A miniature binder for archaeal molybdopterin-guanine dinucleotide biosynthesis protein B

A tryptophan offers a binder a broad aromatic face and a hydrogen bond donor in one side chain. One sits in a loop at the chosen site on molybdopterin-guanine dinucleotide biosynthesis protein B from Archaea, near a beta strand and several helices. All structures and binding effects described here are computed, not measured.

Target sequence: MKAISVVGPHKSGKTTLVTALVRALAEHGRVGTIKHMPGHPMDQGDTGRHFQVGASVVMGLGQACMRLCREWTLESALQDLEESGMDYAIVEGFKNSALPKIVLGGIKVTNAVRELNVSQLDEDTVKELAEMVMQMEDY

Starting binder, 68 residues: SEYDLKGLRARAYLYPLSPDRVRFVVYFRDAEGFISIYVFDIPFSPEIEEVAEELAEEAYEELVEQLQ

Folding the sequences together gives this model.
């Protein structure tokens, strides 16, 4: 499985690039995504959902799993995608990971393989990025 | 197409990060095996279940918008 992260500051165009890259790669294989959501406090709840707490909490929409204590990491999620038969994993965020990174907005990170602005994103650039991802070594 | 997502199965997980912080993770999976994972690092609160439900709805809405 080929795995790459798109990183950059808020409003740098990460989601725009991820969406375009996923669409391009979906023509060549199965694509999974992982997104680190911005810290967003929610101040209102909705009803009809069930949550259960334990050593490893599983909140199914109507289900719970209490068998094993589990930790969630980016690495465990990438393994889940690979075991599910994904050919590509496109990660939005996790700037401190060891993954190869497409960098927006000029932030400094380790393992940057491409730097650009979202304004440079056109059909040819997306194709180049997709080809780069397909040529990467397996994760 | 919005109905391609009505076959979505969603599972949500809450993991401790520290005494006062939690990681909330939502997996979306369709019948074709597409997987999308949304990760929130949030403060723990007594209302965590209500907060988690709102975040799951936010993640679902974002996923639907991206697939259009």
């Amino acid at each position: 499985m080929k795995a790459i992260s798109v990183v950059g500051p808020h409003k740098s165009g990460k989601t725009t690039l991820v969406t375009a890259l996923v669409r391009a790669l979906a023509e060549h294989g199965r694509v999974g995504t992982i997104k680190h959501m911005p810290g967003h406090p929610m101040d209102q709840g909705d009803t009809g959902r069930h949550f259960q707490v334990g050593a490893s909490v599983v909140m199914g929409l109507g289900q719970a799993c209490m068998r094993l204590c589990r930790e969630w990491t980016l690495e465990s999620a990438l393994q889940d995608l690979e075991e599910s038969g994904m050919d590509y994993a496109i990660v939005e965020g996790f700037k401190n990971s060891a993954l190869p990174k497409i960098v927006l907005g000029g932030i400094k990170v380790t393992n940057a393989v491409r730097e650009l602005n979202v304004s440079q994103l056109d059909e040819d650039t997306v194709k180049e990025l997709a080809e780069m991802v397909m040529q990467m070594e397996d994760y | 197409s919005e109905y391609d997502l009505k076959g979505l199965r969603a599972r949500a997980y809450l993991y401790p990060l520290s005494p006062d912080r939690v990681r909330f993770v939502v997996y979306f999976r369709d019948a074709e095996g597409f997987i999308s994972i949304y990760v929130f690092d949030i403060p723990f609160s007594p209302e965590i279940e209500e907060v988690a439900e709102e975040l799951a709805e936010e993640a679902y809405e974002e996923l639907v918008e991206q697939l259009q």

The binder has four strands and a helix. Its fourth strand pairs with the target from Thr33 to Met37, while its second and third strands meet the tryptophan, Trp72. Every mutation is in the binder, and each mutant is compared with the baseline, the best design so far.

The first mutant combines Ala12 to Val, Leu14 to Lys, Glu32 to Gln and Glu53 to Ala. Ala12 grazes target Val58, Leu14 has no stable partner, Glu32 makes a backbone hydrogen bond to target Arg30, and Glu53 rests on target Phe51. The set is predicted to diminish binding sharply. No reliable pose emerges, and no single mutation can be blamed.

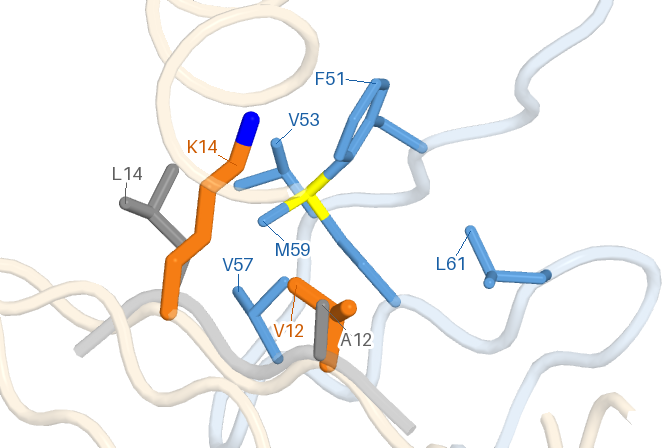
Leu14 to Lys and Ala12 to Val with target Phe51, Val53 and Val57; old side chains are gray, new ones orange and target residues blue. Each close-up shows one of several predicted models, with close polar atoms joined by dashes; a bond that most other predictions lack is treated as absent in the text.

Next come Glu32 to Gly, Ser36 to Thr, Glu47 to Asp and Gln66 to Glu. Besides the Glu32 bond, Ser36 hydrogen-bonds to target Thr33 and Gln66 lies against target Thr15; Glu47 has no regular contact. Predicted binding is greatly diminished, and the placement becomes uncertain. Crowding at position 36 or a looser loop at 32 could contribute.

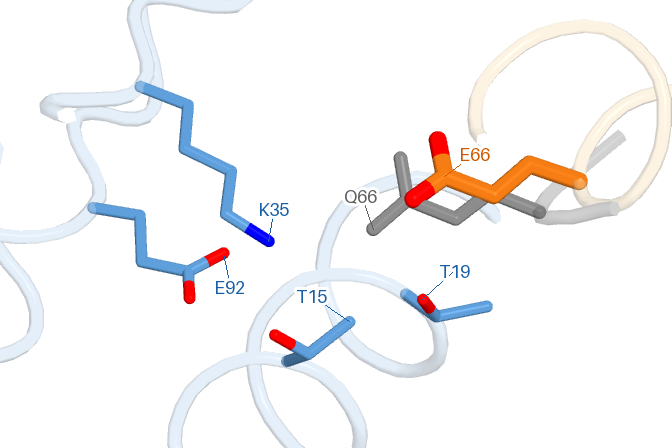
Gln66 to Glu with target Thr15, Thr19 and Lys35.

Ser36 to Asp, alone, replaces the hydroxyl that bonds to target Thr33. This is predicted to diminish binding severely, leaving no dependable complex. Aspartate normally cannot donate a hydrogen bond, and its charge is probably costly to bury beside the paired strands.

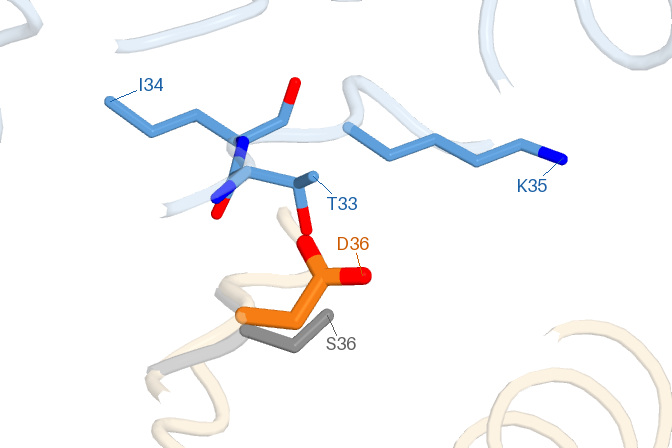
Ser36 to Asp with target Thr33, Ile34 and Lys35.

Val39 to Ala shortens a residue that pairs through its backbone with target Lys35 and Met37 and nestles against His36, Trp72 and Phe94. A large loss of binding is predicted, with no settled pose. Alanine likely underfills this aromatic pocket, and it favors strands less than valine does.

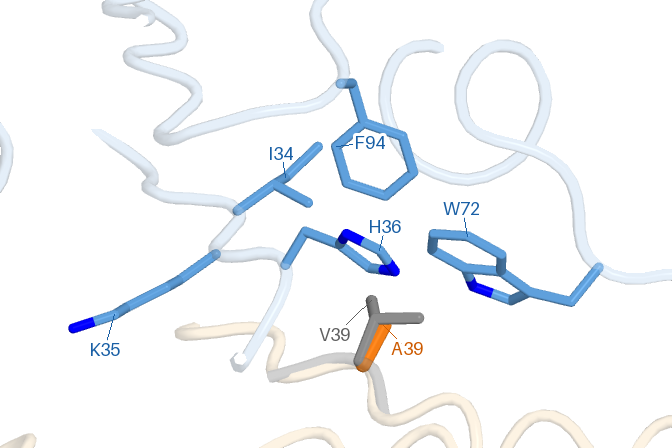
Val39 to Ala with target His36, Trp72 and Phe94.

Another mutant joins Tyr3 to Phe, Tyr15 to His, Phe34 to Asn and Gln66 to Arg. Tyr3 has no stable contact, Tyr15 lies on target Glu71 and Trp72, Phe34 brushes target Arg30 and Val31, and Gln66 meets target Thr15. Together they are predicted to boost binding, and all four enter the baseline. The pose shifts: His15 keeps Glu71, Asn34 hydrogen-bonds to the Val31 backbone, and Phe3 stays free. Arg66 reaches target Thr19, hydrogen-bonds to Thr33 and makes a backbone bond with target Arg23. The added polar contacts may explain the gain, though no mutation is isolated.

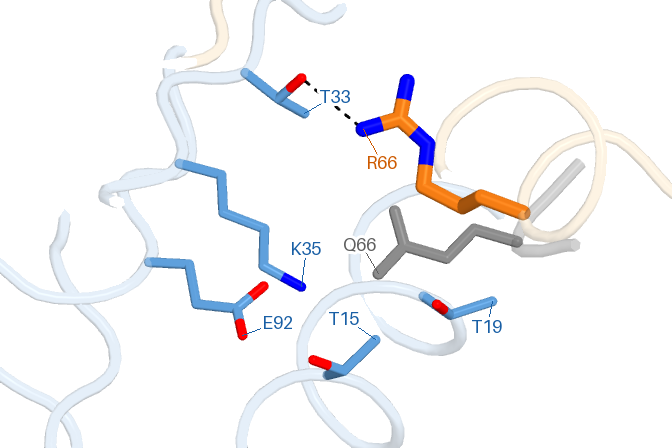
Gln66 to Arg with target Thr15, Thr19 and Thr33.

Phe24 to Lys, Asn34 to Ser, Ile35 to Arg and Arg66 to Tyr follow. Phe24 has no lasting target contact, Asn34 and Arg66 make the bonds just described, and Ile35 pairs with target Thr33 while touching Leu81 and Met86. The mutant is predicted to diminish binding greatly and cannot be placed reliably. A charge against that hydrophobic patch is one plausible cause.

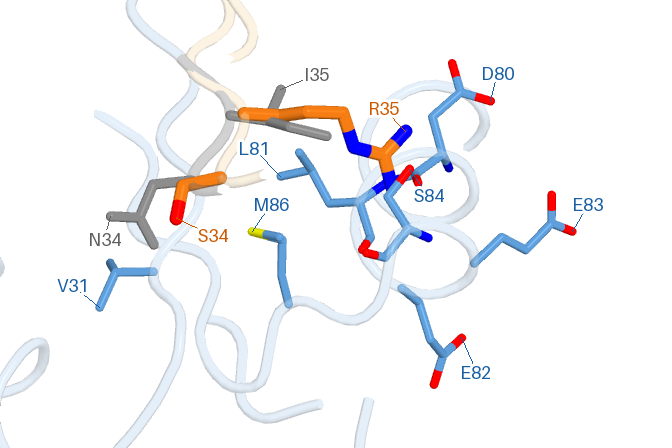
Ile35 to Arg and Asn34 to Ser with target Val31, Leu81 and Met86.

Glu62 to Asp shortens a helix residue that forms a salt bridge with target Lys35. Predicted binding is essentially unchanged, and the baseline keeps glutamate. Aspartate preserves the bridge and also leans on the lysine, while binder Phe3 picks up target Ala64. Either acid apparently reaches the flexible lysine.

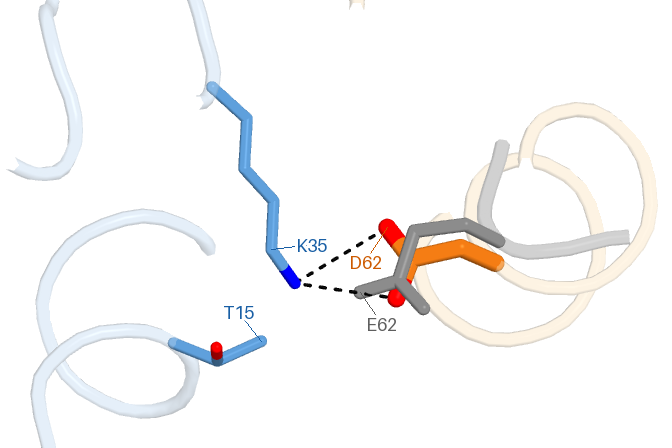
Glu62 to Asp with target Thr15 and Lys35.

Ser1 to Leu, Ile42 to Asn, Phe44 to Tyr and Leu55 to Asn come together. Ile42 skims target His40 and Phe44 rests on target Phe51; the other two lack steady partners. The combination is predicted to diminish binding. Tyr44 retains Phe51, Leu1 grazes target Leu68, and neither asparagine holds a contact. These small differences explain little, although two polar replacements might loosen the binder's own core.

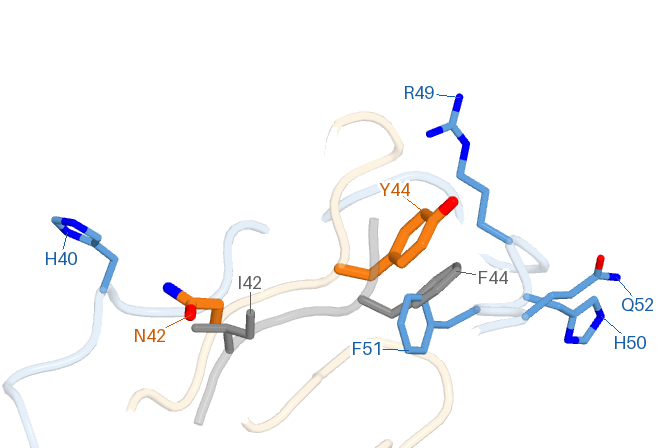
Phe44 to Tyr and Ile42 to Asn with target His40 and Phe51.

Ser36 to Asp returns on the present baseline, where serine still bonds to target Thr33. Again it is predicted to diminish binding steeply, without a credible pose. The position appears to reject this charge in both backgrounds.

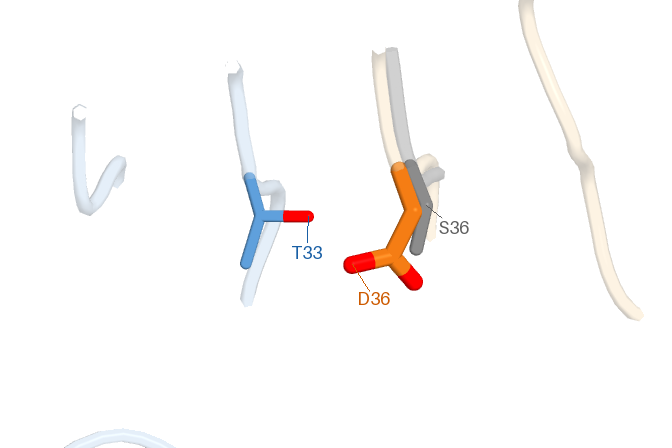
Ser36 to Asp with target Thr33.

Phe3 to Tyr, His15 to Tyr and Asn34 to Phe restore starting residues, accompanied by Arg66 to Glu. Beforehand, Phe3 is free, His15 touches target Glu71, Asn34 bonds to target Val31, and Arg66 spans target Thr19, Arg23 and Thr33. Binding is predicted to be much diminished. In a shifted pose, Tyr3 meets target Leu61, Tyr15 meets Cys69 and Trp72, and Phe34 only brushes Val31. Glu66 touches target Thr15, keeps Arg23 and forms a salt bridge with Lys35, while binder Glu58 leaves target Met37. The new bridge seemingly cannot replace the lost hydrogen bonds and packing.

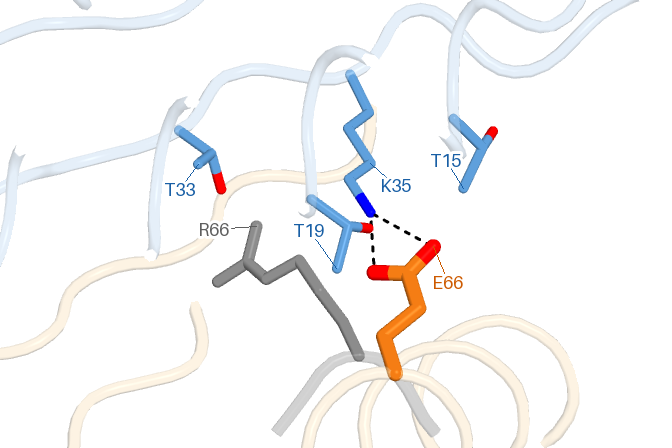
Arg66 to Glu with target Thr15, Thr19, Thr33 and Lys35.

Ala52 to Val enlarges a helix residue with no stable target contact. It is predicted to boost binding and joins the baseline. Valine has no steady partner either, so the contacts do not explain the gain; better packing within the binder is a possibility.

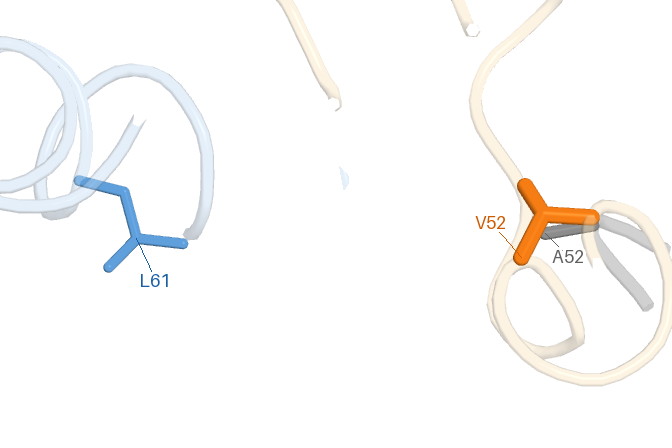
Ala52 to Val with target Leu61.

Val39 to His alters the residue seated among target His36, Trp72 and Phe94. The prediction is a heavy loss of binding, with no trustworthy pose. Histidine is larger and more polar, and taken with alanine it suggests a pocket that needs a closely sized hydrophobic group.

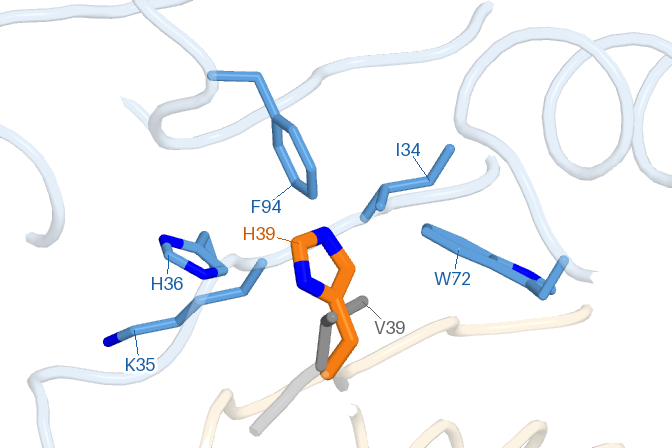
Val39 to His with target His36, Trp72 and Phe94.

Arg23 to Gln, Asp41 to Asn, Val51 to Phe and Glu62 to Met form another mutant. Binder Arg23 lies on target Trp72, Asp41 hydrogen-bonds to target His36, Val51 is free, and Glu62 bridges to target Lys35 and touches Met37. These changes are predicted to diminish binding drastically, and the arrangement is unresolved. Removing three charged contacts, including the salt bridge that aspartate preserved, may be responsible.

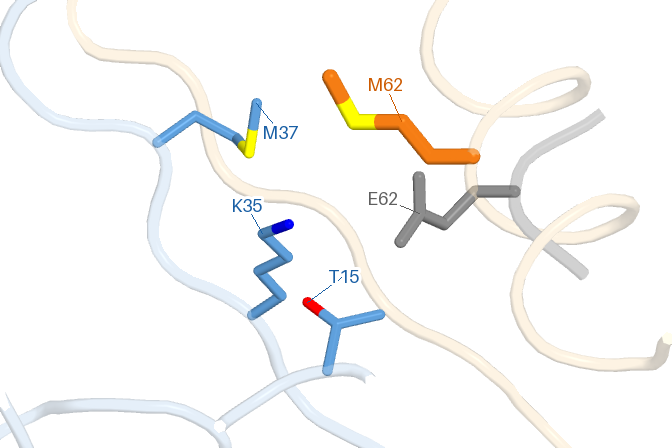
Glu62 to Met with target Thr15, Lys35 and Met37.

Asn34 to Gly, Ile35 to Thr, Phe44 to Val and Glu62 to Thr all shrink side chains. In this baseline, Asn34 lightly touches target Arg30, Val31 and Met86, Ile35 pairs with Thr33 and covers Leu81, Phe44 covers Val53 and Val57, and Glu62 holds Lys35 and Met37. Predicted binding falls a long way, and no pose is convincing. Lost hydrophobic cover and the missing acid could both matter.

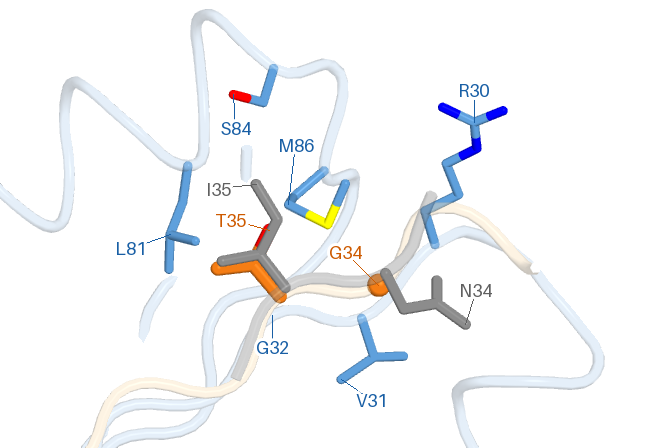
Ile35 to Thr and Asn34 to Gly with target Val31, Leu81 and Met86.

Tyr13 to Glu, Pro19 to Val, Ile37 to Val and Phe40 to Tyr are tested jointly. Tyr13 rests on target Arg70, Pro19 is free, Ile37 pairs with the target strand and touches Ile34 and Leu81, and Phe40 lies on target Met37 and His40. They are predicted to diminish binding strongly, leaving the complex undefined. Trimming Ile37 might open a gap, but its share is unknown.

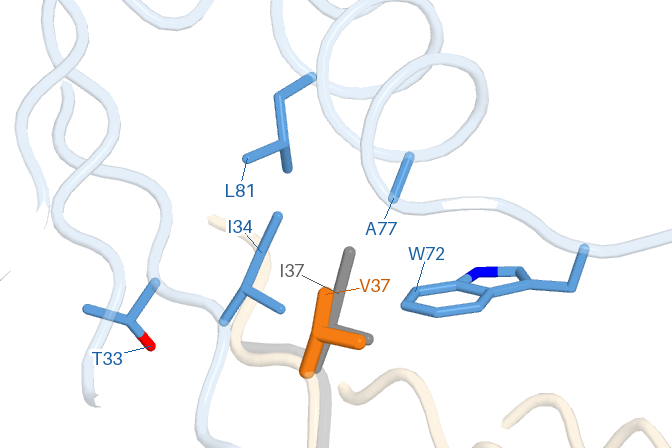
Ile37 to Val with target Thr33, Ile34 and Leu81.

Leu5 to Lys, Phe40 to Pro, Ser45 to Thr and Pro46 to Asp are then combined. Only Phe40 has steady target partners, Met37 and His40. A major drop in binding is predicted, with no clear docking. Proline removes the aromatic ring and probably distorts the pairing strand, although the other mutations may contribute.

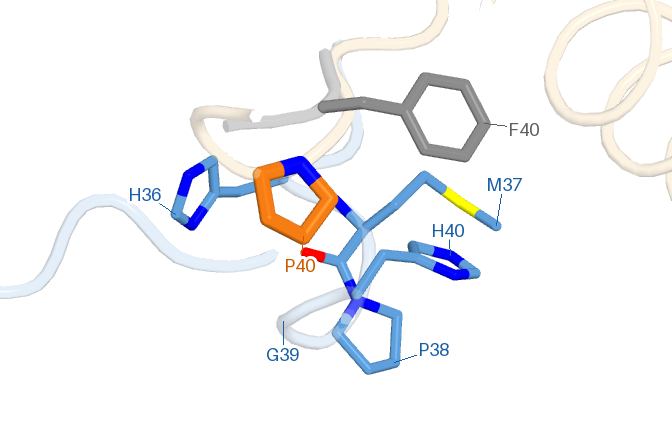
Phe40 to Pro with target His36, Met37 and His40.

Arg11 to Met, Glu32 to Asp, Phe44 to Trp and Glu58 to Asp make up a further mutant. Arg11 grazes target Asp80 and Glu32 target Arg30, while Phe44 covers target Val53 and Val57 and Glu58 meets target Met37. This set is predicted to diminish binding. Met11 has no partner, Asp32 still grazes Arg30, Trp44 moves to target His50 and Phe51, and Asp58 only skims His40. Binder Arg29 loses its bond to target Ser84, and Glu62 its packing on Lys35. Several small losses likely add up.

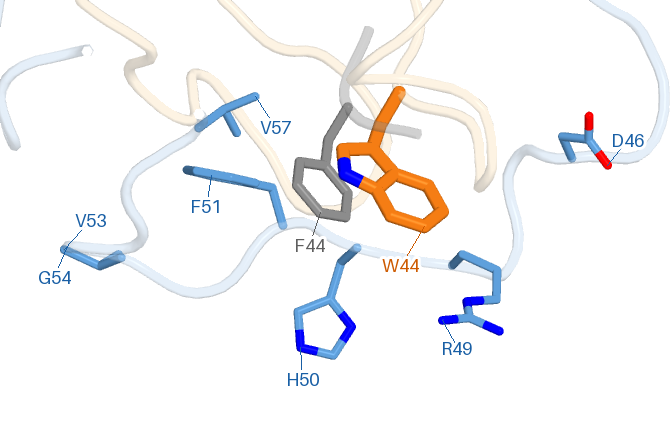
Phe44 to Trp with target His50, Phe51, Val53 and Val57.

The best design carries Tyr3 to Phe, Tyr15 to His, Phe34 to Asn, Ala52 to Val and Gln66 to Arg. It is predicted to bind far better than the start, with a confidently modelled interface.

Best design: SEFDLKGLRARAYLHPLSPDRVRFVVYFRDAEGNISIYVFDIPFSPEIEEVVEELAEEAYEELVERLQ

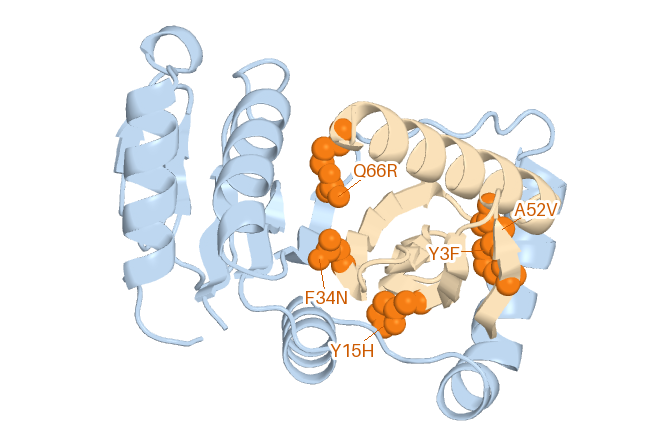
The final complex, with the target pale blue, the binder pale orange and side chains differing from the start as orange spheres.

The predictions favor a binder strand that pairs with target Thr33 to Met37, carrying a small neutral hydroxyl at position 36 and valine at 39; these preferences rest on single mutations, as does valine at 52, away from the interface. Position 62 accepts either acid opposite target Lys35.

Less directly, they favor isoleucines at 35 and 37 against target Leu81, phenylalanines at 40 and 44, Asp41 beside target His36, and Arg66 reaching target Thr19 and Thr33. Binder His15, Arg23, Val25 and Tyr27 enclose target Trp72, with Tyr27 hydrogen-bonding to it and to Asp80. They disfavor aspartate at 36, alanine or histidine at 39 and, more tentatively, polar groups at 35, proline in the pairing strand and loss of the acid at 62.